Student: A tyrosine on one helix stands out in this site, with several binder side chains gathered around it. The target is Armadillo repeat-containing protein 7 from flowering plants: MNTPGEDDGIERLRTTSMFTNSQRQQERTGRYGTSRLQYLQELVNQFQNASENETKEKILANLANFAYDPYNYNFLRQLNVLELFLDCITEPNEKLIEFGVGGICNCCVDPANASIITGAGGIPLIIQCLSSPVRNTVNYALGALYYVCNDSNKEEVLKPEVVDVIKRYAAAEEVSVSFSNLAKAFLDKHLSGNY

The starting binder is this nanobody, numbered sequentially rather than by an antibody scheme: QVQLVESGGGSVQAGGSLRLSCAASGVLSRLERMGWFRQAPGKQREFVAAIDLEIDLFYYADSVKGRFTITRDNAKNTMYLQMDSLKPEDTAVYYCNAFKLLEDDERPQYWGQGTQVTVSS

Here is the predicted structure of the unmutated complex.
């Protein structure tokens, strides 16, 4: 009957066989709406109860994957997952940092999520990720800063030392075209191309 | 209205490769991101890979990093997913997805019909 909790203007997608009858579709979409929140709550509980790093890493990667999909934004806010991502980027574990800032980057295109991230003190934490030796972490941090930086927080983001780091990434296309292009996009948007 | 049409699915042995295509048509303004999701029977739909259309930031699920690559052809409004080193656990229906971020926090999403990928051992 209803597809991918996103019944809201989009039919949940399955193959014709995946959604070929009302029973199969209703089991996935109707239960997914309520079931999705319960599923995500269980992932959060499992993360909080896990003692081993590999288990935490797998769960956090999974949560970050769900954070990409706008269908889940409201559920993630209800469950405080954005704050969980921020907690993870303060950890010494490099994979938790990568997956945490990846989760932030996945959902911060949404203004409500960006507001929660900045209100929770996320900007300095994301800035610290620019120093990471892991290229994905740098890419995600640059992408997150691109979207969260606005007129109300520009002074915090555009401190001279931060701009200098971003300019160095922009100039480093021999090292990585990816974070060079991201850094240039940031500078173009927020500094009118002055770099 | 955005329409998404996938192609390129099929059956392949483990270790093999496939290339999926997703052609977008309709009103494409304000399209923020395009990507791929997959769903195996009895499992939650999961994110696979995406591209931010404004800044060309690529996103990959950890389980596919290094094996899957997104590219695009802006002239054709088509996104591709090159899938290499395929594993039986990659077996799923793959969906092309796109979304817009509109004013007032509306986030309409658009989905293709899906294409089956089967990886046999």
């Amino acid at each position: 009957m209803n597809t991918p909790g996103e019944d809201d203007g989009i039919e949940r997608l399955r193959t014709t066989s995946m959604f070929t009858n009302s029973q199969r579709q209703q089991e996935r979409t109707g239960r997914y709406g309520t079931s999705r929140l319960q599923y995500l709550q269980e992932l959060v509980n499992q993360f909080q109860n896990a003692s081993e790093n590999e288990t935490k890493e797998k769960i956090l990667a999974n949560l970050a994957n769900f954070a990409y999909d706008p269908y889940n934004y409201n559920f993630l806010r209800q469950l405080n997952v954005l704050e969980l991502f921020l907690d993870c980027i303060t950890e010494p574990n490099e994979k938790l940092i990568e997956f945490g800032v990846g989760g932030i980057c996945n959902c911060c295109v949404d203004p409500a999520n960006a507001s929660i991230i900045t209100g929770a003190g996320g900007i300095p934490l994301i800035i610290q990720c620019l120093s990471s030796p892991v290229r994905n972490t740098v890419n995600y941090a640059l992408g997150a800063l691109y979207y969260v930086c606005n007129d109300s927080n520009k002074e915090e983001v555009l401190k001279p030392e931060v701009v200098d780091v971003i300019k160095r990434y922009a100039a480093a296309e021999e090292v990585s075209v990816s974070f060079s292009n991201l850094a240039k996009a940031f500078l173009d948007k927020h500094l009118s191309g002055n770099y | 209205q955005v329409q998404l049409v996938e192609s390129g699915g099929g059956s392949v042995q483990a270790g093999g490769s496939l290339r999926l295509s997703c052609a977008a048509s309709g009103v494409l303004s304000r399209l923020e991101r395009m990507g791929w999701f997959r769903q195996a029977p009895g499992k939650q739909r999961e994110f696979v890979a995406a591209i931010d259309l404004e800044i060309d930031l690529f996103y990959y699920a950890d389980s596919v990093k290094g094996r899957f690559t997104i590219t695009r052809d802006n002239a054709k409004n088509t996104m591709y997913l090159q899938m290499d080193s395929l594993k039986p656990e990659d077996t799923a229906v793959y969906y092309c997805n796109a979304f817009k971020l509109l004013e007032d926090d509306e986030r309409p999403q658009y989905w293709g019909q899906g294409t089956q990928v089967t990886v046999s051992s």

What surrounds that tyrosine?

Tutor: It is target Tyr68, and binder Arg33, Phe37, Phe47, Ala50 and Phe99 rest against it. All structures and outcomes here are computed predictions, untested by experiment. Each mutant changes the binder and is compared with the incumbent, the best design so far.

Student: What does Asn97 to Ile do in CDR3?

Tutor: The mutant is predicted to bind far worse. Asn97 only grazes target Tyr68, yet with Ile no reliable pose emerges. So light a contact does not explain the loss.

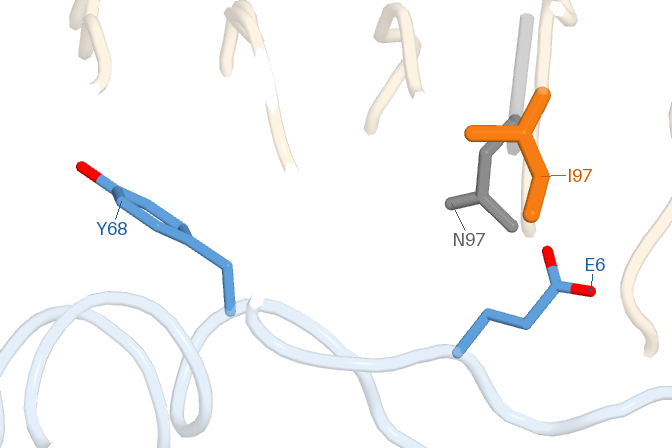
Asn97 to Ile near target Glu6 and Tyr68, with the old side chain gray, the new one orange and target residues blue. In every panel, a dashed line is a polar contact in that particular model; the text goes by what most predictions agree on, which may be fewer bonds.

Student: And Leu101 to Val, also in CDR3?

Tutor: Predicted affinity is higher, making this the incumbent. Both side chains lie against target Val109, but the pose shifts: binder Arg33 now presses on target Asn106, binder Gln44 meets target Thr29, and binder Gln39 hydrogen-bonds to the backbone of target Glu27. The shorter side chain may let the nanobody settle more snugly.

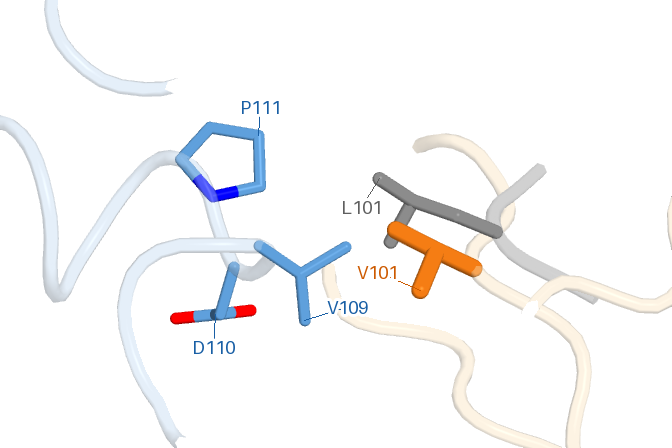
Leu101 to Val beside target Val109, Asp110 and Pro111.

Student: How about Leu57 to Glu with Phe58 to His, in CDR2?

Tutor: It is far inferior by the score, with no dependable pose. Leu57 sits against target Asn139, Tyr140 and Leu182, while Phe58 just brushes Tyr140. A charge on that largely nonpolar patch could be costly, but the two changes cannot be separated.

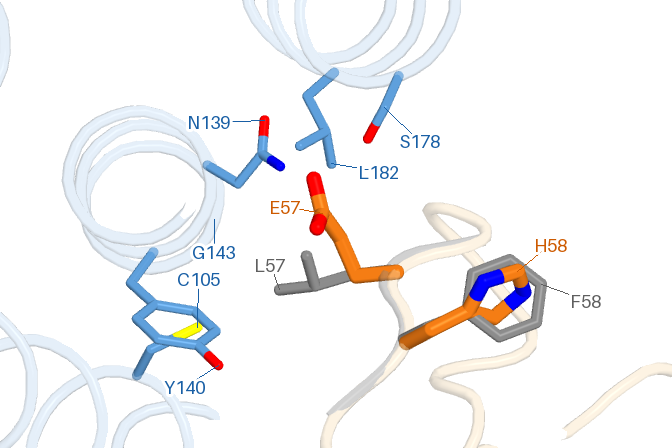
Leu57 to Glu and Phe58 to His, laid onto the earlier pose, near target Asn139, Tyr140 and Leu182.

Student: What about Phe99 to Tyr in CDR3?

Tutor: Predicted affinity is about the same, so the incumbent stays. The ring keeps target Tyr68 and Pro70 but leaves Val109. As the pose moves, binder Arg107 picks up target Val109, while binder Glu32 loses its hydrogen bond to target Tyr147. Gains and losses seem to cancel.

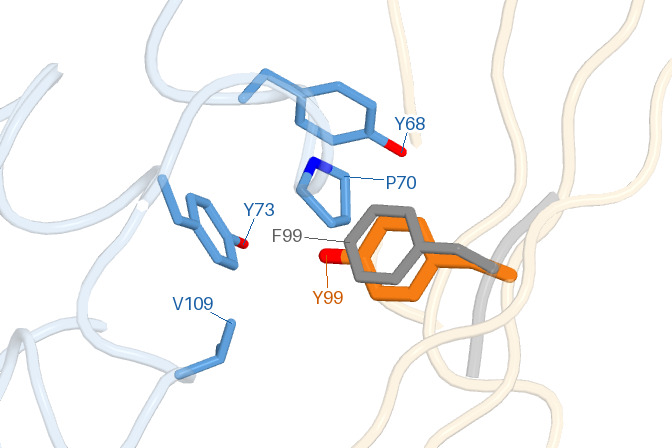
Phe99 to Tyr among target Tyr68, Pro70 and Val109.

Student: Suppose Arg33 to Tyr in CDR1 comes with Asp105 to Thr in CDR3?

Tutor: That pair is predicted to bind far more weakly, and its placement is uncertain. Arg33 lies along target Tyr68, Asn106 and Val109 and hydrogen-bonds to the backbone of target Cys105 and Asn106, which a tyrosine could hardly reproduce. Asp105, close to target Asp110, may matter too.

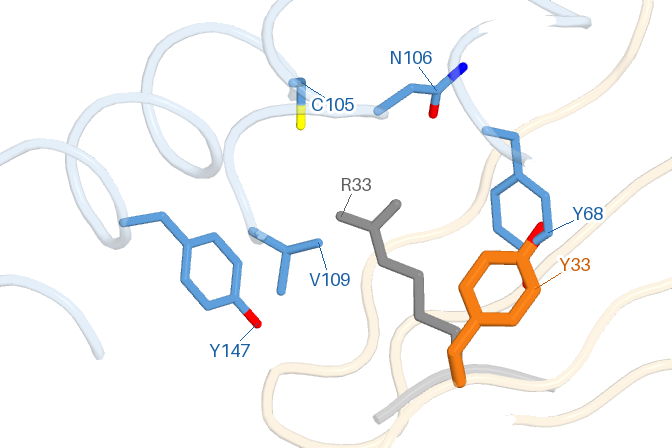
Arg33 to Tyr, laid onto the earlier pose, near target Tyr68, Cys105 and Asn106.

Student: And Tyr59 to Lys in CDR2 with Asp105 to Phe?

Tutor: Predicted affinity is much lower. Tyr59 rests on target Asn106, whereas neither new side chain holds a lasting contact. The pose shifts, and binder Glu32 slips off target Val109. Either change could be responsible.

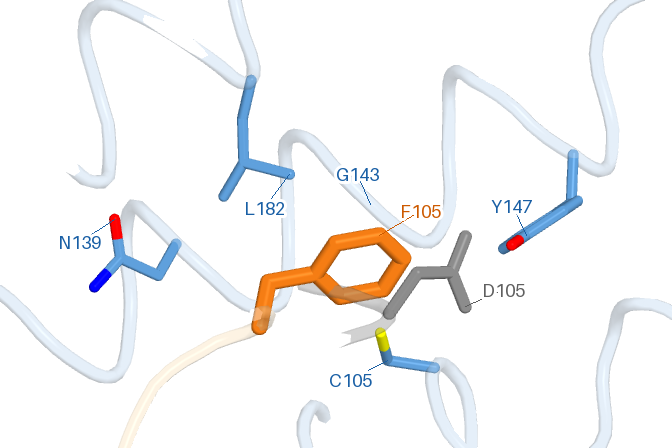
Asp105 to Phe, with the old binder laid onto the new pose, near target Asn139, Tyr147 and Leu182.

Student: What does Leu57 to Asn do alone?

Tutor: It is predicted to bind much worse. Asn keeps target Leu182 but loses Asn139 and Tyr140, and the contacts gained with Val101 disappear as the pose moves. Together with the Glu mutant, this suggests the patch prefers a hydrophobic side chain.

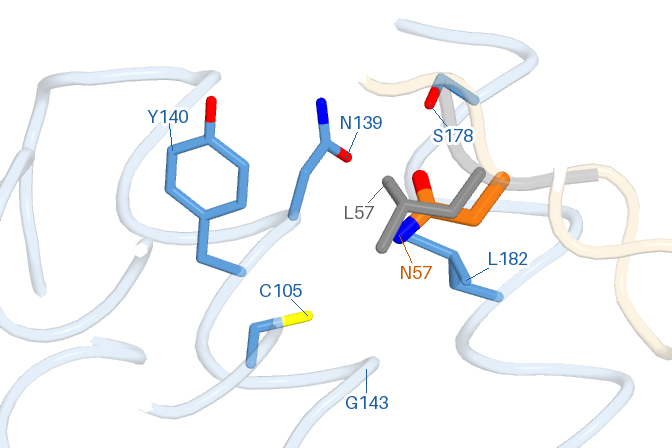
Leu57 to Asn beside target Asn139, Tyr140 and Leu182.

Student: How does Pro108 to Glu fare in CDR3?

Tutor: It is about level by the score and is not kept. Neither residue touches the target consistently. The pose adjusts, with binder Arg107 gaining target Val109 and binder Val101 losing it, apparently an even trade.

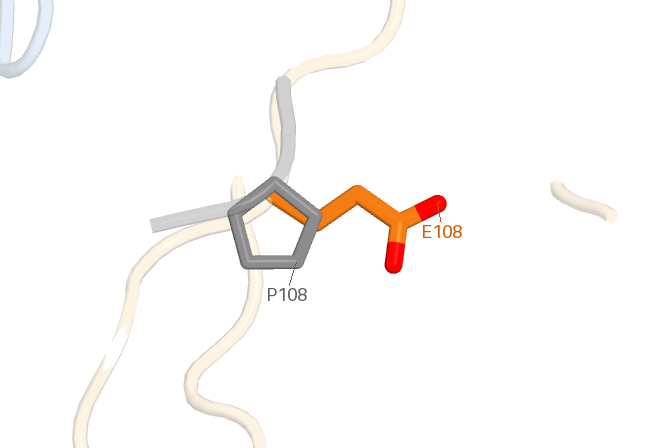
Pro108 to Glu, with no target residue close enough to draw.

Student: And Asp105 to Val by itself?

Tutor: Predicted affinity is far lower, and no trustworthy pose is found. Asp105 sits near the like charge of target Asp110, so removing it might seem helpful, and the contacts do not explain the result. Perhaps Asp supports the loop's shape.

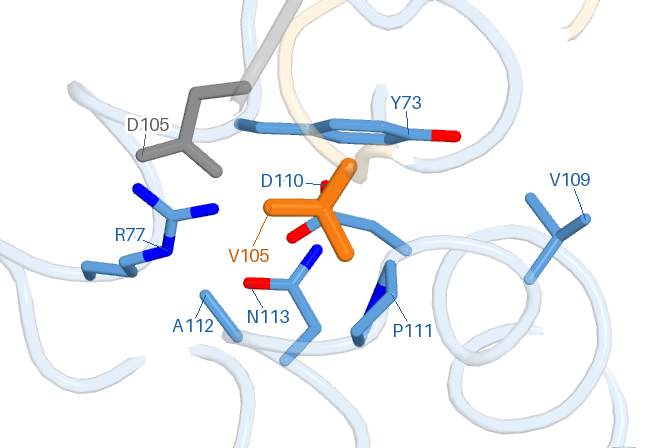
Asp105 to Val, laid onto the earlier pose, near target Asp110 and Pro111.

Student: What about its neighbor, Glu106 to Ala?

Tutor: The mutant is predicted to bind about as well, and the incumbent remains. Neither side chain has a stable target contact. Binder Asp105 no longer sits close to target Asp110, with no evident benefit.

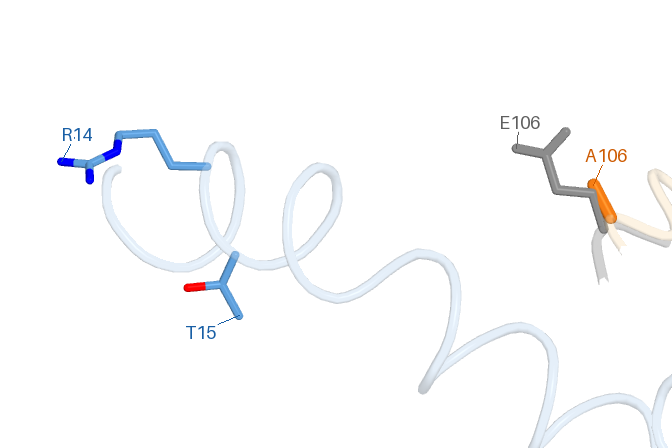
Glu106 to Ala near target Arg14 and Thr15.

Student: How about Ile55 to Phe in CDR2 with Tyr110 to Trp in CDR3?

Tutor: The pair is greatly inferior by the score and has no convincing pose. Ile55 nestles against target Tyr146, Leu182 and Ala185, while Tyr110 hardly reaches target Asp7. A ring may be too bulky at position 55, though neither change is isolated.

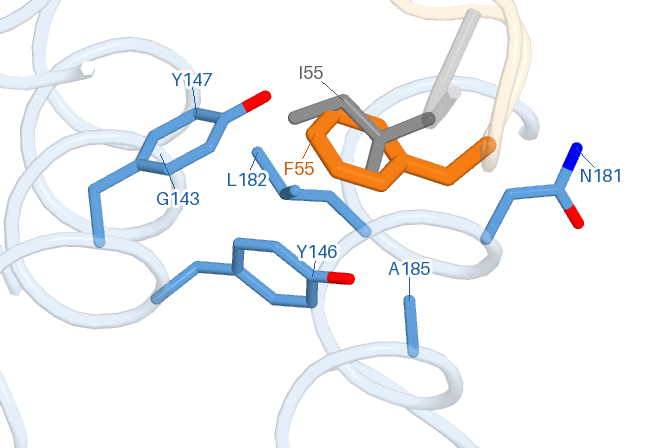
Ile55 to Phe among target Tyr146, Leu182 and Ala185.

Student: And Glu106 to Pro with Arg107 to Met, both in CDR3?

Tutor: This one is predicted to bind far more weakly, with its pose unresolved. Arg107 leans on target Pro70 and forms a salt bridge with target Asp110, which neutral Met cannot make. Glu106 has no regular partner, but proline could also distort the loop.

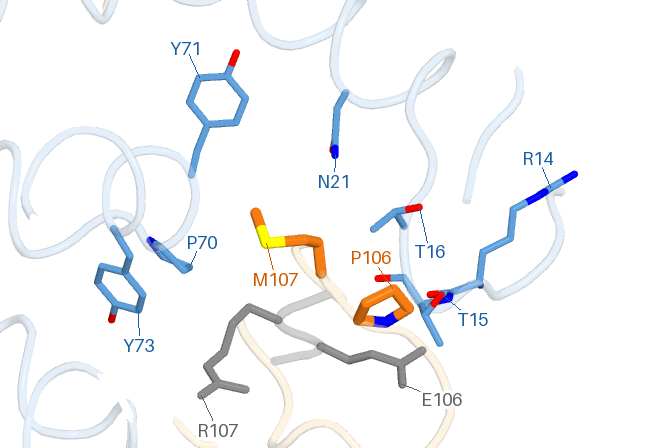
Glu106 to Pro and Arg107 to Met, laid onto the earlier pose, near target Arg14, Pro70 and Tyr71.

Student: What happens with Arg33 to Ser and Arg107 to Ala?

Tutor: Predicted affinity is much lower, and no pose is credible. The short side chains presumably cannot reach the backbone of target Cys105 and Asn106 or pair with target Asp110. How the cost divides is unknown.

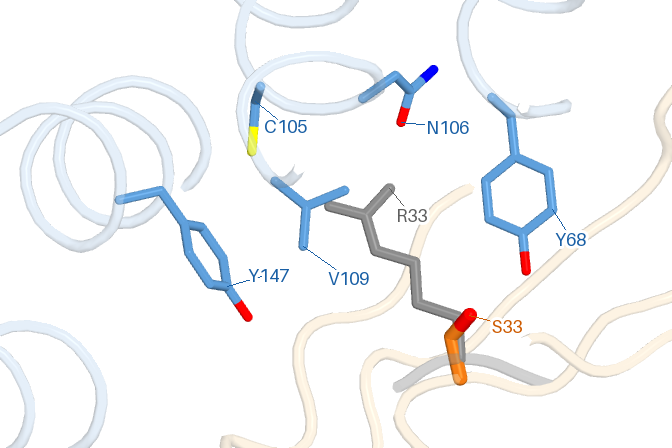
Arg33 to Ser, laid onto the earlier pose, near target Tyr68, Cys105 and Asn106.

Student: What about Gly35 to Ser in CDR1?

Tutor: It is predicted to bind far worse. Gly35 skims target Tyr68, while Ser makes no persistent contact. In the shifted pose, binder Arg45 gains a salt bridge with target Asp69, but binder Arg33 loses target Tyr68 and its hydrogen bond to target Cys105. There may be no room for a side chain here.

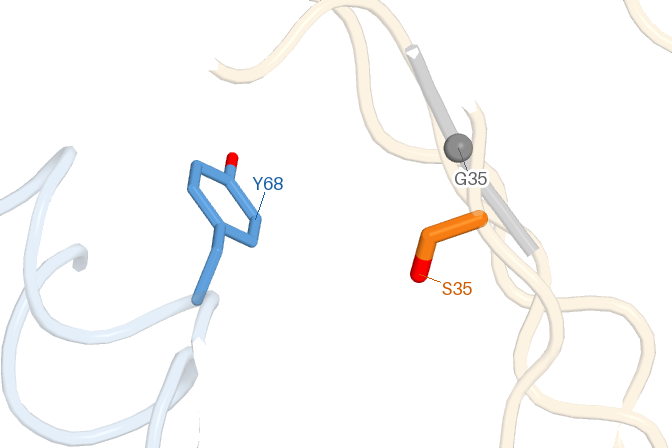
Gly35 to Ser beside target Tyr68.

Student: And Tyr59 to Asn with Arg107 to Leu?

Tutor: By the score, it is far inferior. Asn59 hydrogen-bonds to target Asn106, where Tyr had packed, but Leu107 gives up target Pro70 and the Asp110 salt bridge. The pose moves, and binder Arg45 loses target Arg28. One new hydrogen bond seems insufficient compensation.

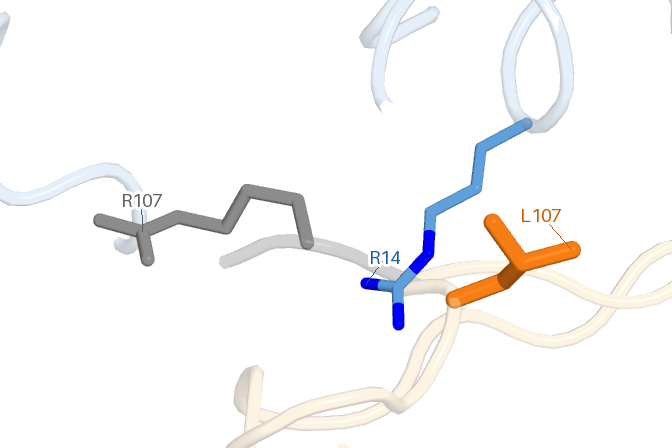
Arg107 to Leu, with the old binder laid onto the new pose, near target Arg14.

Student: How does Phe58 to Met with Phe99 to Tyr fare?

Tutor: It is predicted to bind more tightly and becomes the incumbent. Met58, like Phe, scarcely touches target Tyr140. Tyr99 keeps target Tyr68 and Pro70, binder Asp105 meets target Pro111, and binder Arg107 hydrogen-bonds to the backbone of target Val109. Tyr99 alone makes the same exchanges without a gain, so Met58 appears to help in this pairing, though the contacts do not show how.

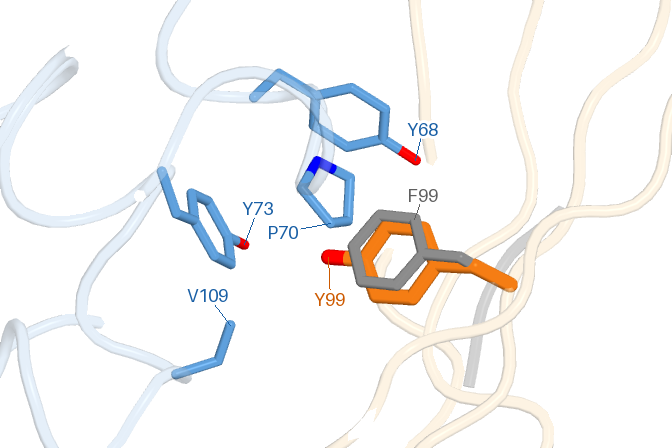
Phe99 to Tyr near target Tyr68, Pro70 and Tyr73.

Student: What about Tyr99 to Phe with Asp105 to Gly?

Tutor: Predicted affinity is lower. Phe99 regains target Val109, but Gly105 loses target Pro111, and binder Arg33 and Arg107 stop resting on target Val109. The setback fits the other replacements of Asp105, although the reversal at position 99 may contribute.

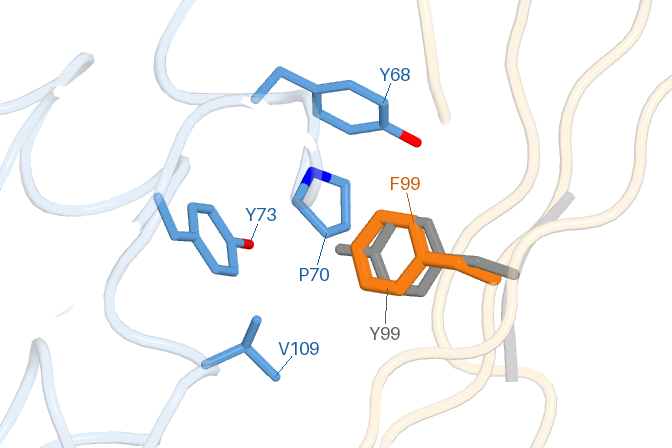
Tyr99 to Phe beside target Tyr68, Pro70 and Val109.

Student: And Met34 to His in CDR1?

Tutor: That mutant is predicted to bind worse. Both residues only graze target Tyr68. The pose shifts, giving binder Tyr99 a hydrogen bond to that tyrosine's backbone but parting binder Asp105 from target Pro111 and binder Arg107 from target Val109. The effect is probably indirect, perhaps through the nanobody's own packing.

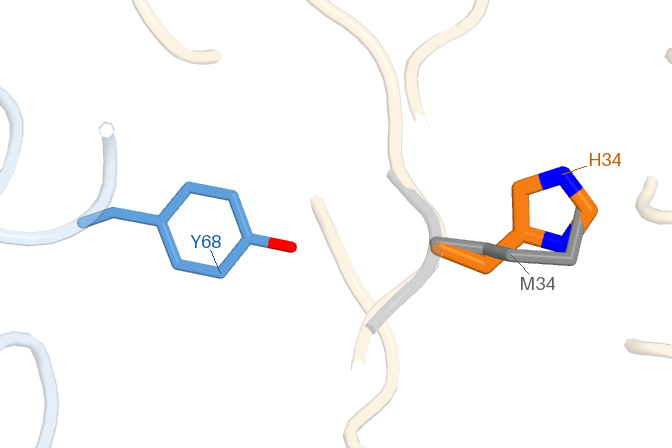
Met34 to His near target Tyr68.

Student: Which design is best overall?

Tutor: The one carrying Leu101 to Val, Phe58 to Met and Phe99 to Tyr. It is predicted to bind far better than the start, with a confidently modelled interface: QVQLVESGGGSVQAGGSLRLSCAASGVLSRLERMGWFRQAPGKQREFVAAIDLEIDLMYYADSVKGRFTITRDNAKNTMYLQMDSLKPEDTAVYYCNAYKVLEDDERPQYWGQGTQVTVSS

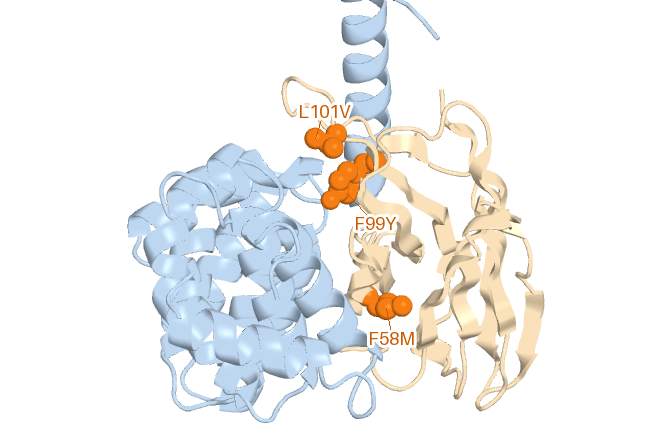
The final complex, with the target pale blue, the binder pale orange and side chains that differ from the start as orange spheres.

Student: So what does this target want from a binder?

Tutor: The predictions favor aromatic rings around target Tyr68, from binder Phe37, Phe47 and Phe or Tyr at position 99, with Gly35 leaving room. They favor hydrophobic Ile55 and Leu57 against target Leu182, and Val over Leu at binder position 101. Binder Arg33 reaches the backbone of target Cys105 and Asn106, binder Tyr59 covers those residues, and binder Arg107 pairs with target Asp110. All three look worth keeping, though they are only replaced in double mutants. Binder Asp52 and Glu54 add hydrogen bonds to target Tyr147 and Tyr146.

On the binder, positions 106 and 108 tolerate Ala and Glu respectively, and Met58 is favored alongside Tyr99. The predictions argue against polar residues at position 57, against replacing Asp105 despite its acidic neighbor on the target, and against treating Met34, Gly35 or Asn97 as free to change just because they touch so little.